# Side-chain replacements in a minibinder against a DNA-binding protein

Target, a DNA-binding protein or one domain of it: MLTPFGKIVRKMRIDLGITLKEMAESMGMTSSYLSAIETGKRAITDSVLNNIVSYLAKTPGDKVKLKNAAKDSQQSVEINLMGRSANARNAAMSFARSFDDLDEDDFAKLLKLLNAGKKD

Starting binder: SAVRRFLARELPDHLEEFDRRLEGLSPENRAIQLRLYEDFVEQEEANKDDMTPDQLREDARETFMWLFEAIKRRQ

Structure prediction before any mutation:
């Protein structure tokens, strides 16, 4: 099923008169990969999002619409652990394992830590 | 065709309108429109196991509406 992002991408493609295959080829990716982005089976990385925006957006409003829909459609996050320290990998894995057990107070504390602590 | 088989299965009420809209297009616009319909049907058949029957029909109904509106603006 298409995510909100996938619906906007499909509609913009149709308005431009281009197929999924044509768009994917133009962007240097397979049709399967682009379809997985539209259905939420693959994460929308910043790089992919920027390429989609460059290909589809005709106005600043289109860009905003695509970026907001990508945020709203994200069902998971991907943390690239390539080249990361053991400490960083363990922290990411521990967070993923604990995520379903955290409550709203826990998330508020985490956000406060991640956002406010950077000032120091 | 794969598009007609998909419509007969999922949106049978749209078959007559689909035929009528294609028949009314120039050869160039008909070719473009057929490519877009085929592209969409291929995507839906590839993804149908991820949807309930009702979700598939709603997705198809919405997309065919977009396709009809897009070609209307080109004419």
């Amino acid at each position: 099923m298409l995510t909100p992002f996938g619906k906007i991408v499909r509609k913009m493609r149709i308005d431009l008169g281009i197929t999924l295959k044509e768009m994917a080829e133009s962007m240097g990716m397979t049709s399967s990969y682009l379809s997985a982005i539209e259905t939420g089976k693959r994460a929308i990385t910043d790089s992919v999002l920027n390429n989609i925006v460059s290909y589809l957006a005709k106005t600043p409003g289109d860009k905003v619409k695509l970026k907001n829909a990508a945020k709203d459609s994200q069902q998971s996050v991907e943390i690239n652990l390539m080249g990361r320290s053991a400490n960083a990998r363990n922290a990411a894995m521990s967070f993923a394992r604990s995520f379903d057990d955290l409550d709203e107070d826990d998330f508020a504390k985490l956000l406060k830590l991640l956002n406010a602590g950077k000032k120091d | 065709s794969a598009v007609r088989r998909f419509l007969a299965r999922e949106l049978p009420d749209h078959l007559e309108e689909f035929d009528r809209r294609l028949e009314g297009l120039s050869p160039e616009n008909r070719a473009i429109q057929l490519r877009l319909y085929e592209d969409f049907v291929e995507q839906e058949e590839a993804n149908k196991d991820d949807m309930t029957p009702d979700q598939l029909r709603e997705d198809a109904r919405e997309t065919f509406m977009w396709l009809f509106e897009a070609i209307k603006r080109r004419q």

All structures and binding effects here are model predictions, and experiments might show something different.

## Helices 3 and 4 of the binder

Design 1. After Q55F and R74Y, the binder is predicted to bind far more loosely. On helix 4, F55 keeps the contact of Q55 with target M1 and adds target L2. R74 only grazes target residues 14 to 17, whereas Y74 hydrogen bonds to the backbone there and lies against target L16 and G17. These gains do not explain the drop, though binder M51, T63 and W66 each lose some packing. The start remains the running best.

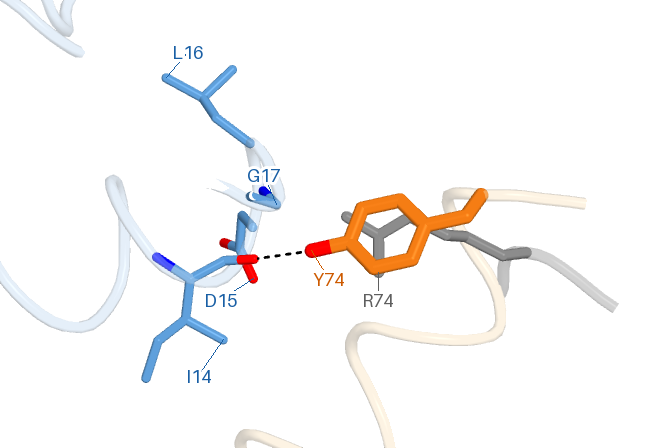
R74Y beside target I14, D15, L16 and G17, with the old side chain gray, the new one orange and target residues blue. The close-ups each come from a single predicted structure, whose polar contacts are dashed; the text counts only contacts that most of the models share.

Design 2. With N47Q and R73A, predicted affinity stays about where it was. The longer Q47 on helix 3 rests against target T39, which N47 hardly reaches. A73 gives up a salt bridge to target D15 but also removes a positive charge near target K11, so the effects may offset. Neither replacement is kept.

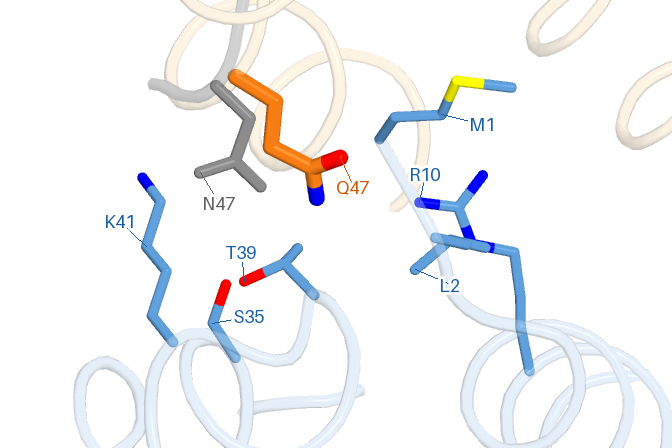
N47Q among target M1, L2, R10, S35, T39 and K41.

Design 3. Within the binder, D39H and N47T greatly decrease predicted affinity. D39, on helix 3, forms a salt bridge with target R13, touches target T19 and L20, and hydrogen bonds to the L20 backbone. The variant cannot be placed reliably on the target, so its contacts are unknown. Disruption of this polar site is a plausible cause, but T47 may contribute.

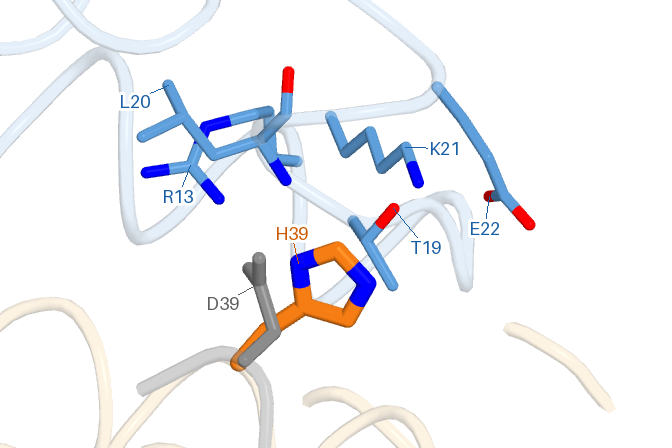
D39H laid onto the earlier design's pose, near target R13, T19, L20, K21 and E22.

Design 4. The binder is changed by Q55Y and R74E. What follows for predicted binding is severe impairment. The modelled arrangement is too uncertain to say what replaces the contact of Q55 with target M1. E74 might be repelled by target D15, although charge cannot explain why design 1, with neutral replacements at the same positions, also suffers.

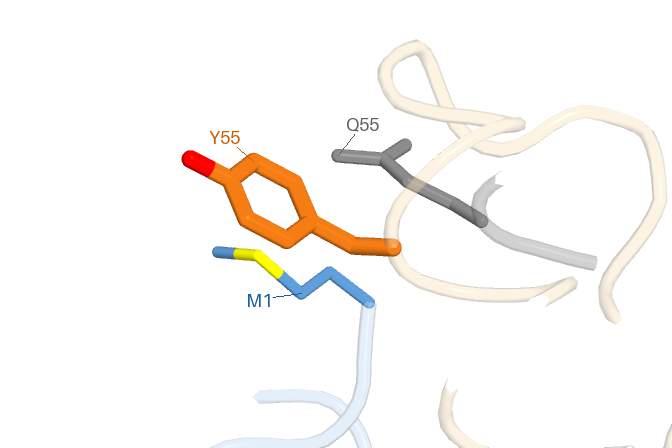
Q55Y beside target M1.

Design 5. After Q55E and W66E, the binder is expected to bind much more weakly. W66, on helix 4, spreads across target K7, R10, K11 and I14, where a ring can cover both the isoleucine and the hydrocarbon stems of the basic residues. E66 reaches only target K11, and its new salt bridge seems a poor exchange for that surface. E55 also draws away from target M1, so the blame cannot be divided.

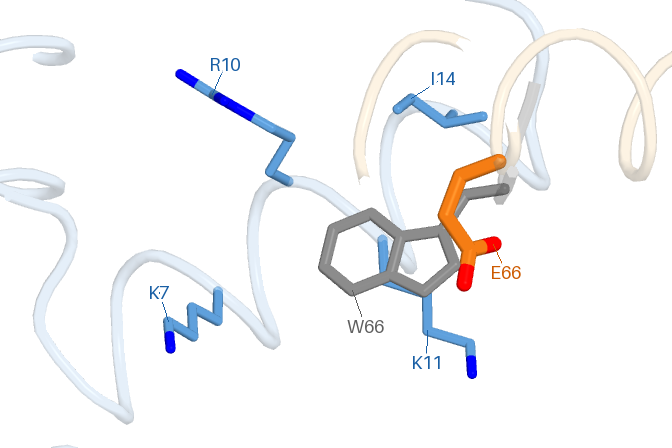
W66E against target K7, R10, K11 and I14.

## Around target L20 and R10

Design 6. With D39L and F40T, computed affinity falls steeply. Leucine has no side-chain group to reproduce the hydrogen bond from D39 to the target L20 backbone, and threonine lacks the ring that F40 lays against target R10. Either could matter, but no dependable arrangement emerges to check. The start is still the running best.

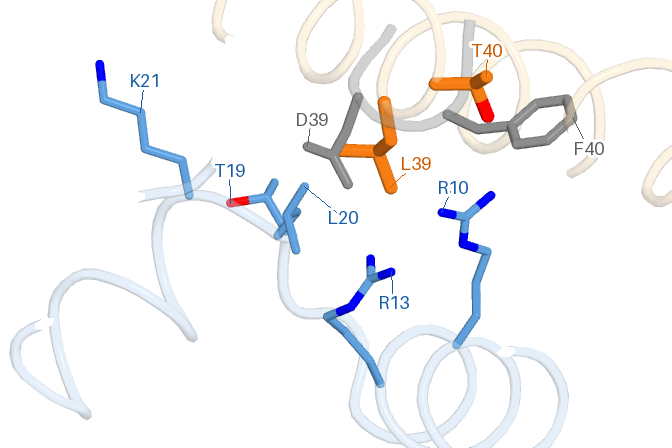
D39L and F40T near target R10, R13, T19, L20 and K21.

Design 7. The replacements D19R and D39S increase the binder's predicted affinity. Binder position 19, on helix 2, makes no lasting target contact before or after. S39 loses the salt bridge to target R13 but retains the contact with target T19 and the hydrogen bond to the target L20 backbone. Binder I32, L36 and Q43 gain contacts with target G17, I14 and R10, respectively. Set beside histidine and leucine, serine suggests that this site needs a compact hydrogen-bonding group more than a charge, though R19 may help indirectly. Both replacements enter the running best.

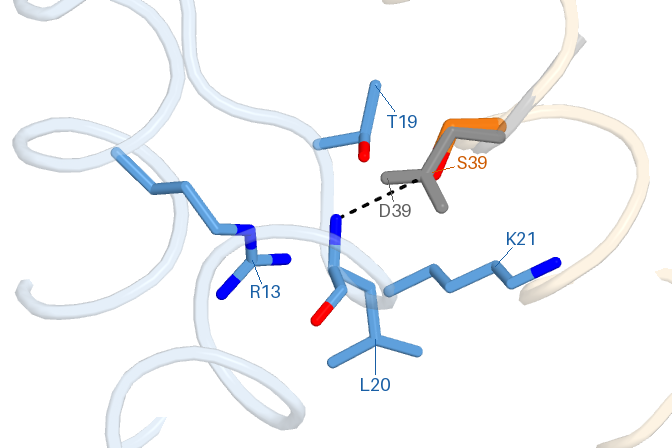
D39S beside target R13, T19, L20 and K21.

Design 8. The binder receives E44R and E62A, and modelled binding is strongly impaired. E44, on helix 3, pairs with target R10, whereas R44 puts a like charge next to it. A62, on helix 4, gives up salt bridges to target K7 and K11. Repulsion at target R10 is a likely cause, although this pair does not isolate it. Both are dropped.

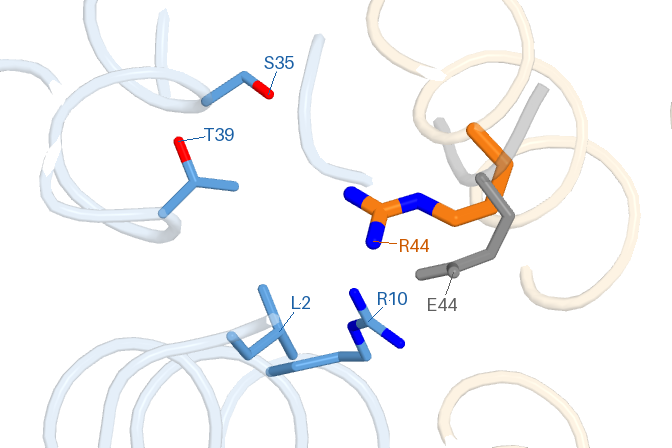
E44R among target L2, R10, S35 and T39.

Design 9. After N47Q and E62V, the binder is predicted to bind more tightly. Q47 hydrogen bonds to target S35, which N47 only brushes, and binder Q43 gains a bond to the same serine. V62 abandons target K7 and K11 just as A62 does, so those salt bridges appear dispensable and E44R becomes the stronger suspect in design 8. Since N47Q brings no net gain in design 2, the benefit may depend on V62 or the altered background. This becomes the running best.

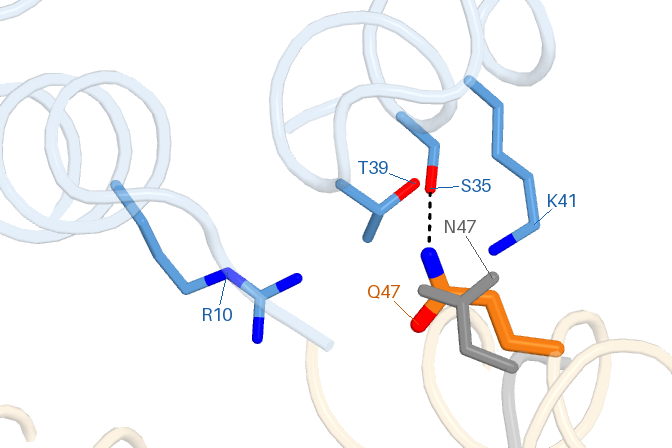
N47Q near target R10, S35, T39 and K41.

## Binder helix 4 and the surface around target I14

Design 10. With M65Q and I71A, predicted affinity rises. Neither helix 4 position holds a contact with the target in either form, so direct contacts do not explain the gain. The helices may settle differently: binder F40 and D59 regain target R10, and Q47 bonds to the backbone of target M1, while other contacts lapse, including the salt bridge from binder R35 to target E22. Both replacements are carried forward.

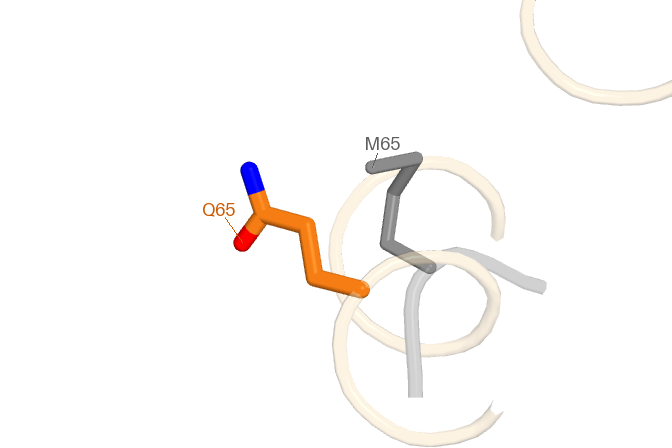
M65Q, with no target residue close enough to be drawn.

Design 11. Within the binder, T63Y and R74M sharply decrease expected affinity. The bulky Y63 touches target R10 and I14 but loses the hydrogen bond that T63 makes to that arginine. In the running best, R74 hydrogen bonds to the backbone of target I14 and D15, which the methionine side chain cannot do. The added ring apparently fails to make up for these polar contacts, and the pair is discarded.

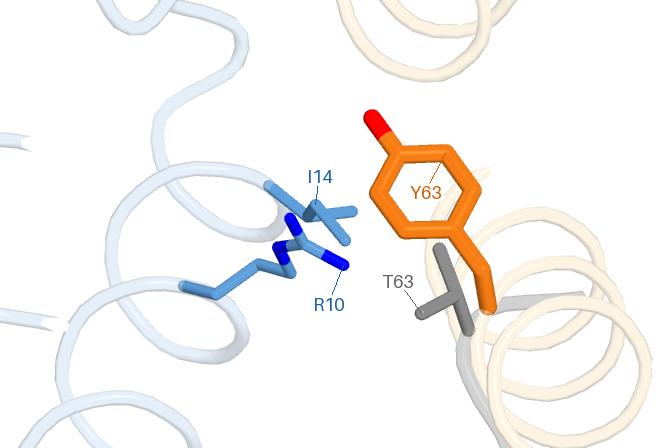
T63Y beside target R10 and I14.

Design 12. The binder is changed by I32M and D59V. What follows is weaker predicted binding. M32, on helix 3, sits against target G17 as I32 does, while V59 loses the salt bridge to target R10. That points toward position 59, although design 7 improves while losing the same bridge, so the accompanying loss of contacts with target M1 may also matter. The running best is unchanged.

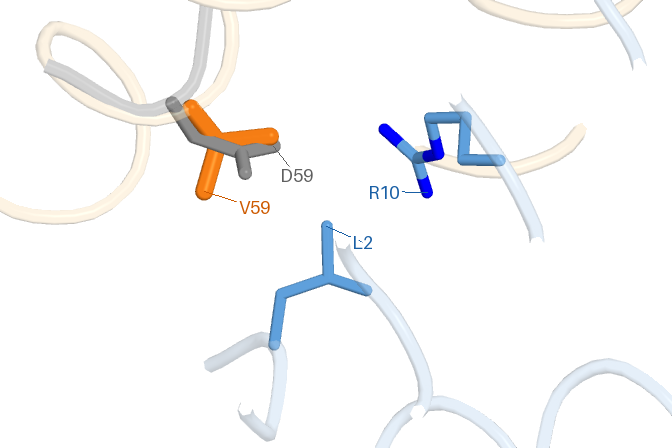
D59V near target L2 and R10.

Design 13. After M51V and L67V, the binder is expected to bind far more loosely. In the loop between helices 3 and 4, V51 scarcely reaches target M1, which M51 leans on. V67 still touches target I14. Binder Q47 and D59 also lose their polar links to target M1 and R10. Valine's shorter reach, or its poorer fit to a helix at position 67, could be responsible, and neither replacement is kept.

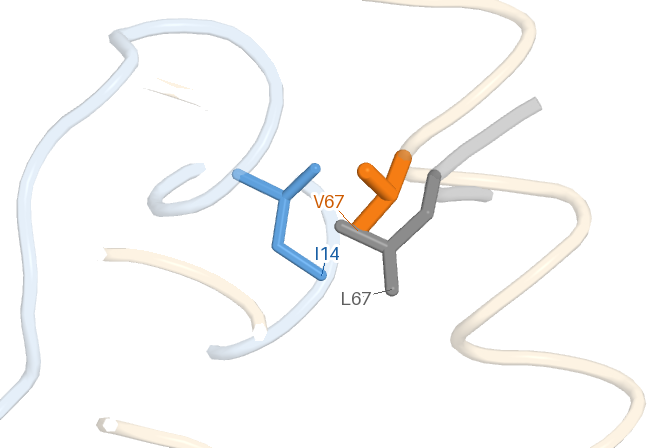
L67V beside target I14.

Design 14. With R35M and L67F, modelled affinity is essentially unchanged. Binder position 35, on helix 3, is peripheral with either side chain, and F67 preserves the contact of L67 with target I14. A larger hydrophobic residue seems tolerated there without evident benefit, so the running best stands.

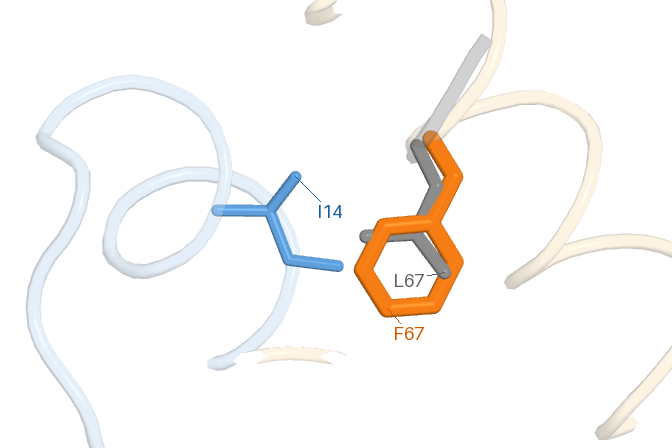
L67F beside target I14.

Design 15. The replacements W66F and R73D do not appreciably alter predicted affinity. F66 covers target K7, R10, K11 and I14 as tryptophan does, which, compared with design 5, suggests that an aromatic face is what counts. D73 turns a salt bridge with target D15 into a pairing of like charges. Together with design 2, this implies that the bridge contributes little, unless the partner replacements compensate. Neither is adopted.

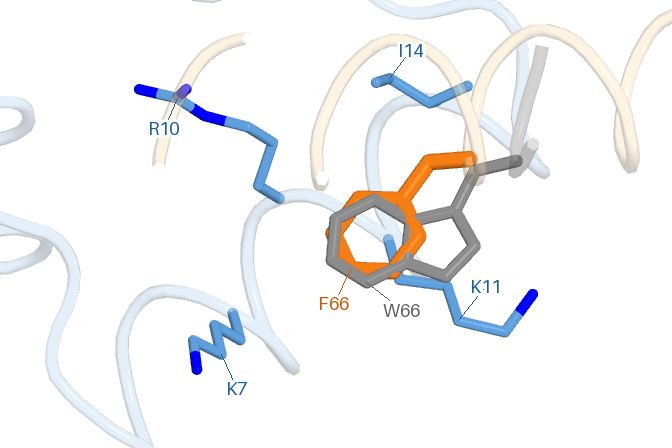
W66F against target K7, R10, K11 and I14.

Design 16. The binder takes D50P and R74Q, and predicted binding suffers greatly. P50 loses the salt bridge from D50 to target K41 and may distort the end of helix 3. The shorter, neutral Q74 loses the hydrogen bonds to the backbone of target I14 and D15. Either loss could explain the result, and both replacements are dropped.

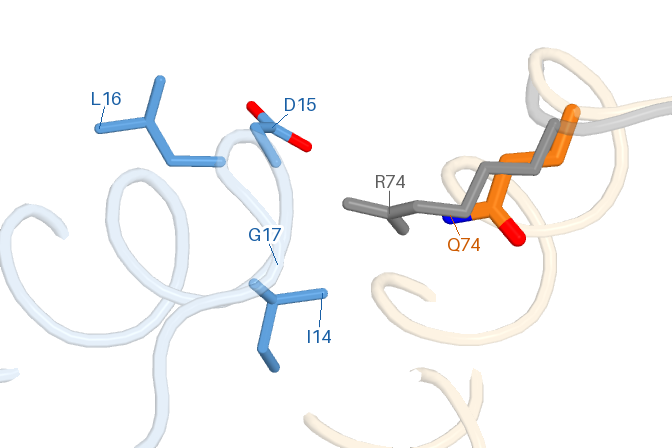
R74Q near target I14, D15, L16 and G17.

## The whole interface

Design 10 is the best overall. It carries D19R, D39S, N47Q, E62V, M65Q and I71A, has a confidently modelled interface, and is predicted to bind far better than the start.

Its sequence: SAVRRFLARELPDHLEEFRRRLEGLSPENRAIQLRLYESFVEQEEAQKDDMTPDQLREDARVTFQWLFEAAKRRQ

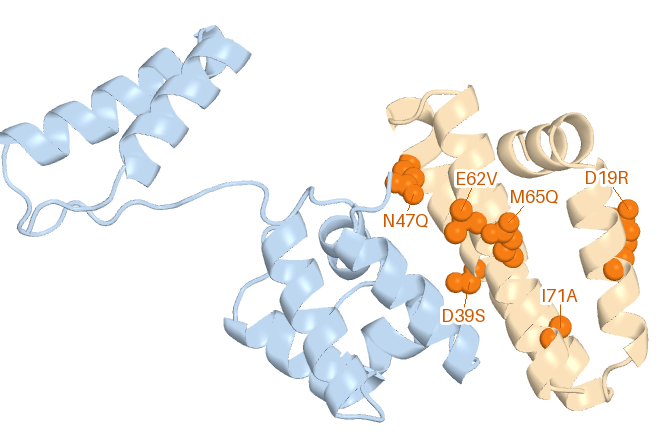
The whole final complex, with the target pale blue, the binder pale orange and side chains that differ from the start as orange spheres.

The predictions favor a binder that surrounds target R10 with acids at 44 and 59, hydrogen-bonding residues at 43 and 63, and a ring at 40. They also favor an aromatic residue at 66 across target K7, R10, K11 and I14, with leucine or phenylalanine at 67 against that isoleucine. Binder position 39 suits a small polar side chain that bonds to the target L20 backbone, while the binder's hydrophobic I32 and L36 cover the loop around target G17.

At the edges, the favored arrangement keeps binder Q47, M51 and Q55 on target M1, D50 on target K41, and R74 on the backbone of target I14 and D15. Every design that replaces Q55 or R74 is predicted to bind far worse, whereas the salt bridges from binder positions 62 and 73 look expendable. Positions without direct contact, such as 65 and 71, can still matter.

The predictions argue against a positive charge facing target R10, bulky residues at 39 or 63, an acid at 66, proline at 50, and valines at 51 and 67. Because all replacements come in pairs, each of these single-position preferences remains an inference.